# Minibinder variants against molybdenum cofactor biosynthesis protein B

The binder covered one helix of molybdenum cofactor biosynthesis protein B, along with a neighbouring strand and nearby loops. Glycine, alanine and leucine gave this surface a nonpolar middle, bordered by glutamate, aspartate and arginine. All effects on binding described here, like the structures themselves, came from computational prediction and were not measured at the bench.

Target sequence: MGGGPSLTPAETPHGSAAPGLEAHRREATSQVATAVLTVSDTRTLETDRGGALAAELLSGAGHPIAWRRIVRDEPGEIGAAVEAALLDPAVRAVVVTGGTGVAPRDVTPESVEPLLERIVPGFGELFRALSYEEIGSAAILSRALAGLSRGKVVFVVPGSTGAVRLALERLVLPELGHLAAEAVKTR

Starting binder, 63 residues: MSEPTRDELDRRLANTALDMVKANGGNEAIAERMKRIAKAAHTMSVDELRPMVEQLEAELAAQ

Modelled complex:
């Protein structure tokens, strides 16, 4: 199992030779083909504003959208859709949105976590910390998580547009290239 | 006529497995079977994978 391939991001130097941070960022995977999966009993692709926002943010940052799909809040459907993304050679990452609360039908964390080979616990911790600044103590109810599986990265985030924007802008997009590169090392 | 590539077979398996689960209302036993198949496929050769994918596609069509 070797490391991932070298990255070839655009060069944007400033100043008189400051290769540190910029060189490090150029070594991350710059285009990570991502599947967007919405978990909802009621939304269609037409009405799914959270999934559409996720796709918009990813594509706006240069990450191709491999597909967008919706499944019901059923453990079998959620698991099968994530497995399909993990098997699909066109997919390097998966953003799963919805079903992350604590109600009985909020089963996304339980449906996805068994498929992960390694948890990235800082994702959920930082998501809740950032969410706390926006919604206060209600953030404890959000069961966001991330992990690595089969050379790919999986993120689970709440389904509201506010939560999607927070997770993607503050956490997923800044770290996606690095996590995708780390995931390939586990093959 | 050319043989399917590994990537084509992986994508066909992914789509068929998901459709099997959705066609059966998210049934847990079917979902677990598809999960086992997907995991096993990781280590299969093209020659092993092709008949498995074709069988699964036939099962879906018979639904």
């Amino acid at each position: 199992m070797g490391g991932g391939p070298s990255l070839t991001p655009a060069e944007t130097p400033h100043g008189s030779a400051a290769p540190g941070l910029e060189a490090h960022r150029r070594e991350a995977t710059s285009q990570v083909a991502t599947a967007v999966l919405t978990v909802s009993d009621t939304r269609t692709l037409e009405t799914d504003r959270g999934g559409a926002l996720a796709a918009e943010l990813l594509s706006g940052a240069g990450h191709p959208i491999a597909w967008r799909r919706i499944v019901r809040d059923e453990p079998g459907e959620i698991g099968a859709a994530v497995e399909a993304a993990l098997l699909d050679p066109a997919v390097r990452a998966v953003v799963v949105t919805g079903g992350t609360g604590v109600a009985p039908r909020d089963v996304t964390p339980e449906s996805v976590e068994p498929l992960l080979e390694r948890i990235v616990p800082g994702f959920g911790e930082l998501f809740r910390a950032l969410s706390y600044e926006e919604i206060g103590s209600a953030a404890i109810l959000s069961r966001a998580l991330a992990g690595l599986s089969r050379g790919k990265v999986v993120f689970v985030v709440p389904g509201s547009t506010g939560a999607v924007r927070l997770a993607l802008e503050r956490l997923v997009l800044p770290e996606l290239g690095h996590l995708a590169a780390e995931a390939v090392k586990t093959r | 006529m050319s043989e399917p590539t590994r990537d084509e077979l992986d994508r066909r398996l992914a789509n068929t497995a998901l459709d099997m689960v959705k066609a059966n209302g998210g049934n847990e036993a079917i979902a677990e079977r598809m999960k086992r198949i997907a995991k096993a496929a990781h280590t299969m050769s093209v020659d092993e994978l092709r008949p498995m994918v074709e069988q699964l596609e036939a099962e879906l069509a018979a639904q």

At the start, the binder's first helix made most of the contacts, running from target P89 at one end of the site to target G76 and E77 at the other. Each mutant was compared with the parent, meaning the best design up to that point.

## The first helix along the target helix and strand

Binder edit D10->L was predicted to improve binding greatly. The aspartate had rested against target L87 and P89, and the leucine kept the same partners. Both are nonpolar, so the gain probably came from covering them with hydrocarbon instead of a carboxylate, which is costly to pull out of water. This mutant became the parent.

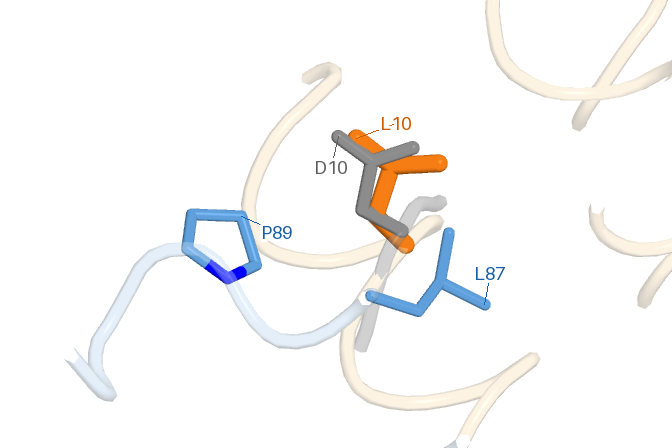
Binder edit D10->L beside target L87 and P89, with the old side chain in gray, the new one in orange and target residues in blue. In every panel, a dashed line is a polar contact in that particular model; the discussion ignores those that don't recur across predictions.

The L18->S mutant underperformed the parent by a wide margin in silico. Binder L18 had lain across target R69, A80 and A81, whereas the serine variant could not be placed reliably on the target. Alanines leave room for a sizeable nonpolar partner, and a short, polar serine presumably left that space unfilled. L18 stayed.

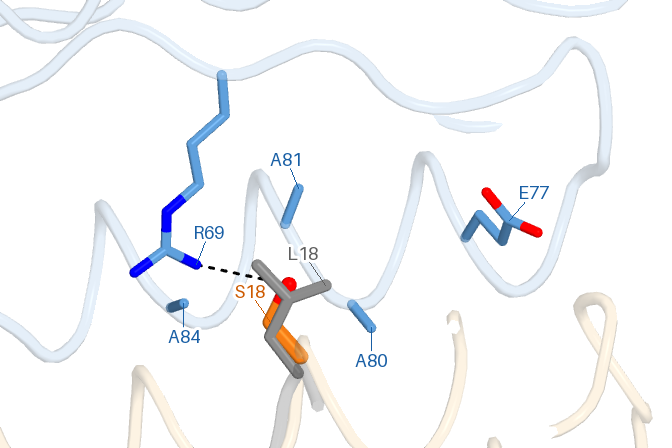
Binder edit L18->S with target R69, E77, A80, A81 and A84.

Together, N15->W/L18->Y were predicted to impair binding severely. Binder N15 had donated or accepted a hydrogen bond at target R69; W15 instead leaned on target W67, R69 and A84. Binder Y18 kept the leucine's contacts with target A80 and A81 but exchanged R69 for V71, and binder K22 lost its contact with target E77. The large rings found surface to touch, but apparently did not repay the lost hydrogen bond and altered fit. Neither edit could be blamed alone, and both were dropped.

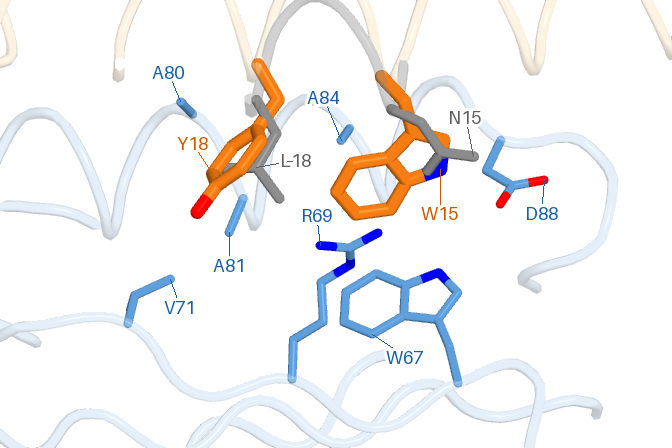
Binder edits N15->W/L18->Y among target W67, R69, V71, A80, A81 and A84.

With D7->K/K22->Y, the binder heavily underperformed in silico. In the parent, binder D7 touched target P89, while binder K22 lay against target E77 and hydrogen-bonded to the backbone of target I70. The mutant had no dependable bound arrangement. Tyrosine may have been unable to replace the lysine's flexible, charged reach, although the charge reversal at position 7 could also have mattered. The parent was retained.

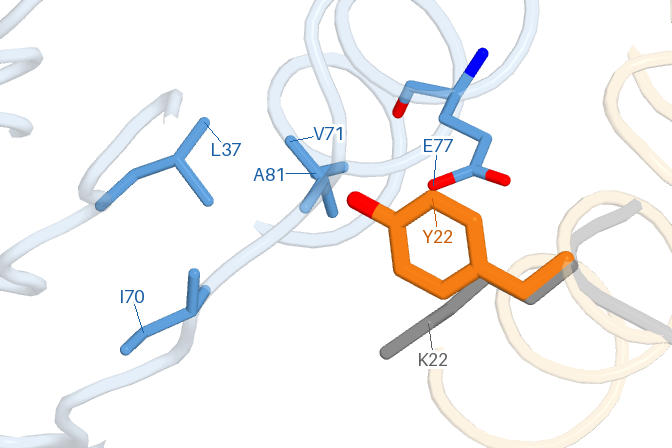
Binder edit K22->Y, overlaid on the parent's pose, near target I70, V71, E77 and A81.

## Around target L87, D88 and P89

L10->K was predicted to impair binding and was set aside. Binder K10 still met target L87 and P89, as the leucine had. Lysine's methylene groups can cover some nonpolar surface, but its charged tip gains little from these neighbours. Leucine had now fared better than both an acid and a base here, suggesting that hydrophobicity mattered more than the sign of a charge.

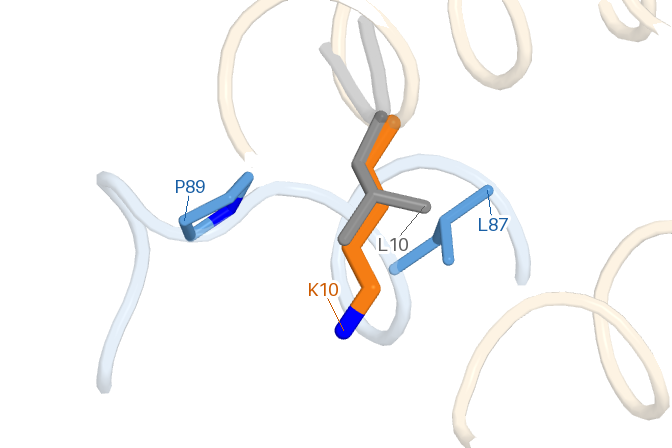
Binder edit L10->K next to target L87 and P89.

The single edit R11->E left the mutant underperforming badly in silico. Binder R11 had rested on target D88 and formed a salt bridge with it. E11 put a negative charge close to that same aspartate, and the binder shifted on the target. Trading attraction for repulsion was the likely cause, and the arginine was kept.

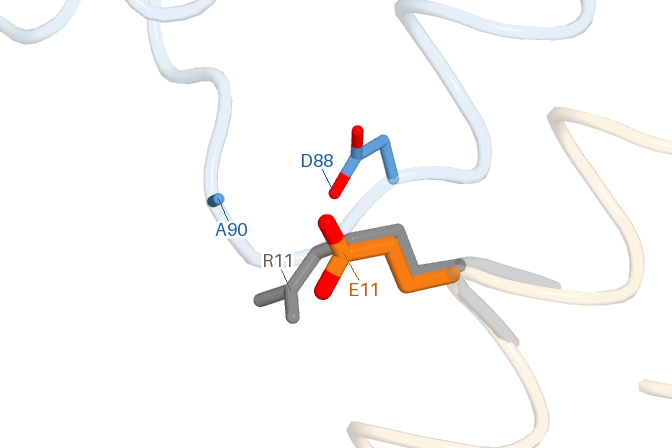
Binder edit R11->E with target D88 and A90.

D7->G/L10->I was predicted to impair binding sharply. Binder D7 had contacted target P89, and binder L10 both L87 and P89, but the mutant's placement was too uncertain to assign contacts. Glycine tends to loosen helices, and beta-branched isoleucine suits them less well than leucine. Either effect could have disturbed this end of the interface, and neither edit was carried forward.

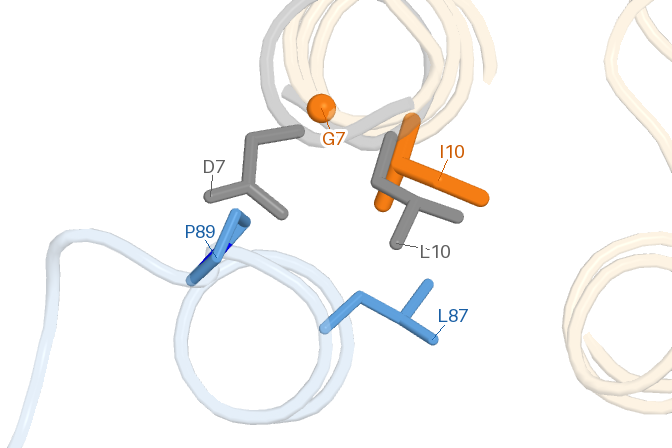
Binder edits D7->G/L10->I beside target L87 and P89.

In silico, L10->W/R11->K also underperformed by a large margin and was discarded. The parent's L10 covered target L87 and P89 while its R11 paired with target D88; no convincing complex emerged for the mutant. Keeping one position hydrophobic and the other positive was therefore not sufficient. The tryptophan may have been too bulky, or the lysine a poor substitute for arginine's broad guanidinium group.

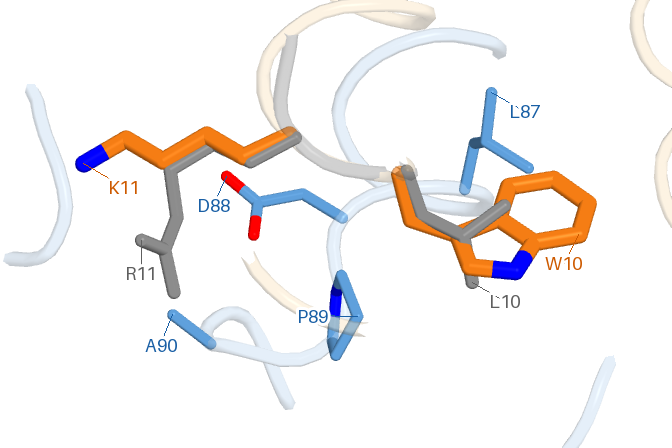
Binder edits L10->W/R11->K, overlaid on the parent's pose, with target L87, D88, P89 and A90.

## The alanine patch and its polar borders

L18->A was predicted to impair binding strongly, so the leucine remained. With alanine replacing the side chain that had spanned target R69, A80 and A81, the binder found no well-defined position. Alanine is nonpolar and favors helices, yet it fared poorly, as serine had. The shared problem was most likely a side chain too short to reach the target surface.

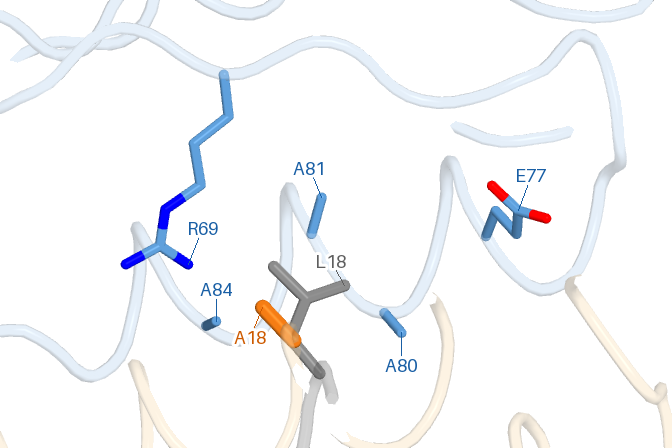
Binder edit L18->A facing target R69, E77, A80, A81 and A84.

The double mutant R11->E/K22->L substantially underperformed in silico and was not kept. It removed both the binder's salt-bridge partner for target D88 and the lysine that reached target I70 and E77. The new contacts could not be established. Because R11->E had been very damaging alone, this result said little about leucine at position 22.

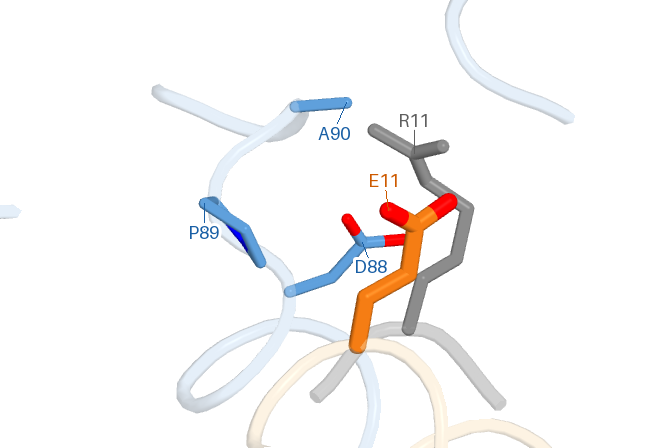
Binder edit R11->E near target D88, P89 and A90.

Combining N15->P/H42->Q was predicted to impair binding drastically. Binder N15 had hydrogen-bonded to target R69, whereas binder H42, on the second helix, had only grazed target L87 and R150. The mutant gave no trustworthy placement. Proline was the likelier culprit, since it removes the amide side chain and interrupts helical backbone bonding, but the edits were not separated. The parent stood.

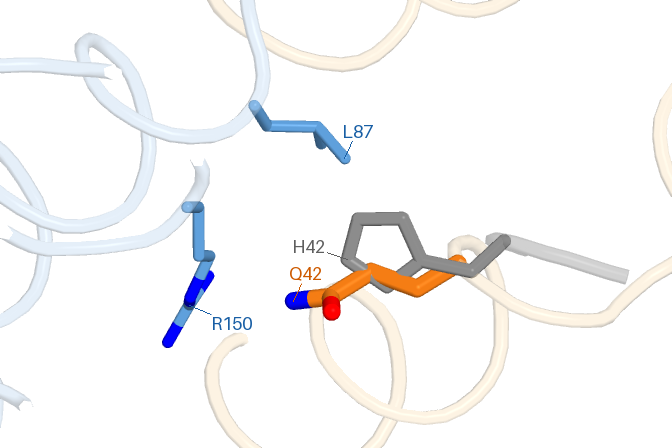
Binder edit H42->Q beside target L87 and R150.

The binder carrying L10->W/L18->P greatly underperformed in silico and was rejected. It replaced the leucine on target L87 and P89 as well as the one on target R69, A80 and A81, leaving the bound geometry unresolved. A mid-helix proline probably cost both shape and packing. Tryptophan at position 10 again came with another edit, so its own effect remained unknown.

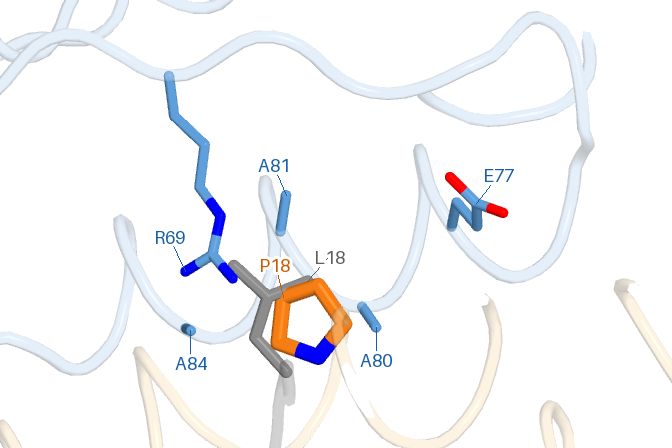
Binder edit L18->P with target R69, E77, A80, A81 and A84.

## The connecting loop and second helix

G26->R/A38->M was predicted to improve binding. In the binder's loop, G26 had only brushed target G76 and E77, while R26 reached target E74. On the second helix, A38 had scarcely reached target L87, while M38 spread over target A80, E83, A84 and L87. Binder K35 also gained contacts with target G79 and A80, and binder K39 with target E83, although binder K22 lost target E77.

The long, flexible methionine plausibly filled a gap between the second helix and the target, and the arginine may have suited its acidic neighbour. This comparison could not divide the credit. The mutant became the parent, with L10 still in place.

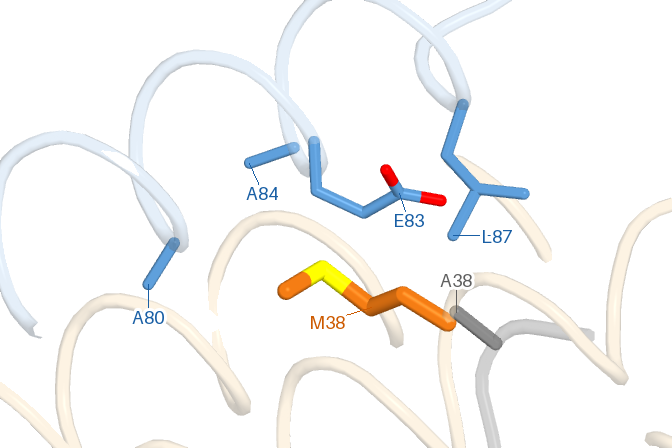
Binder edit A38->M against target A80, E83, A84 and L87.

Against this parent, A14->Q/K35->N underperformed severely in silico. Binder A14 had sat against target A84 and L87, and binder K35 against target G79 and A80; where the mutant would sit was unclear. Glutamine may have been too large and polar for the alanine's space, though shortening residue 35 could have contributed. Both edits were dropped.

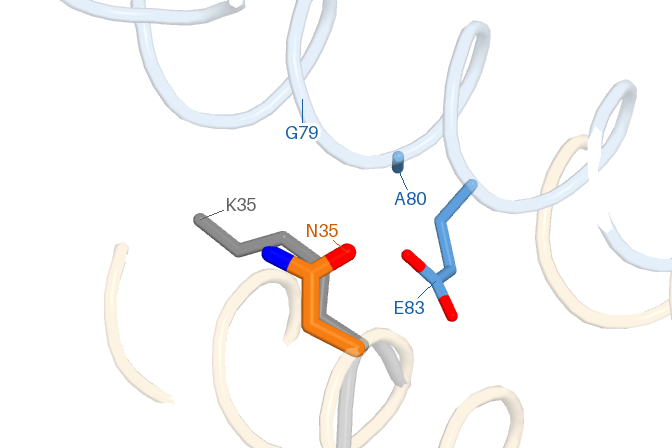
Binder edit K35->N, overlaid on the parent's pose, with target G79, A80 and E83.

R26->G/K39->E outperformed the parent in silico and was kept. Restoring binder G26 exchanged the contact with target E74 for a glancing approach to target G76 and E77. Binder K39 had lain against target E83, and E39 now placed a like charge near it. Binder K22 gained target V71, while binder K35 lost target G79 and A80. These contacts did not readily explain the gain, but R26 was evidently dispensable in this combination.

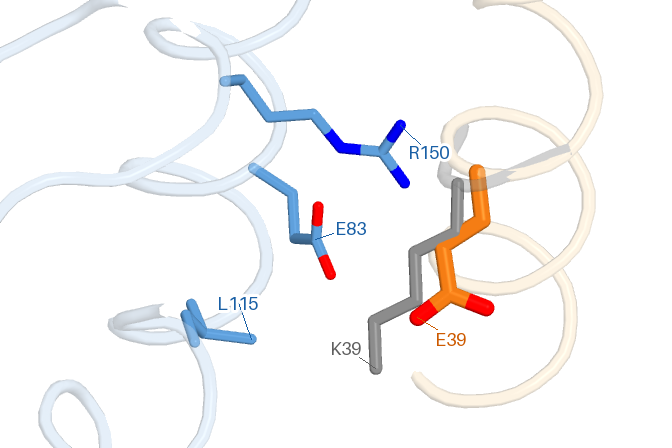
Binder edit K39->E near target E83, L115 and R150.

## The whole interface

That last mutant was the best overall. It differed from the starting binder by D10->L/A38->M/K39->E, far outperformed it in silico and had a confidently predicted interface.

Final binder: MSEPTRDELLRRLANTALDMVKANGGNEAIAERMKRIMEAAHTMSVDELRPMVEQLEAELAAQ

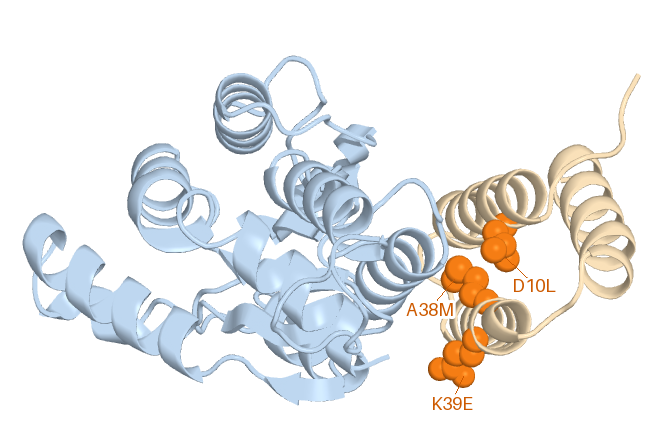
The final complex, with the target in pale blue, the binder in pale orange and the side chains from D10->L/A38->M/K39->E as orange spheres.

The predictions favored well-fitted nonpolar side chains along the target helix. Single edits supported leucine at binder position 10, over target L87 and P89, and at position 18, over target A80 and A81. Paired edits gave weaker support for a small alanine at binder position 14 and a methionine at 38, both meeting target A84 and L87.

Around that core, the favored binder kept R11 beside target D88, although the final model showed contact without the earlier salt bridge. It also kept hydrogen bonds from binder N15 to target R69 and from binder K22 to the backbone of target I70, neither tested in isolation. Binder E39 arrived with another edit and offered no general case for placing acids together.

The predictions argued against charge at binder position 10, an acid at 11 and short side chains at 18. Less directly, they also disfavored proline or glycine in the first helix and large aromatic rings on its contact face.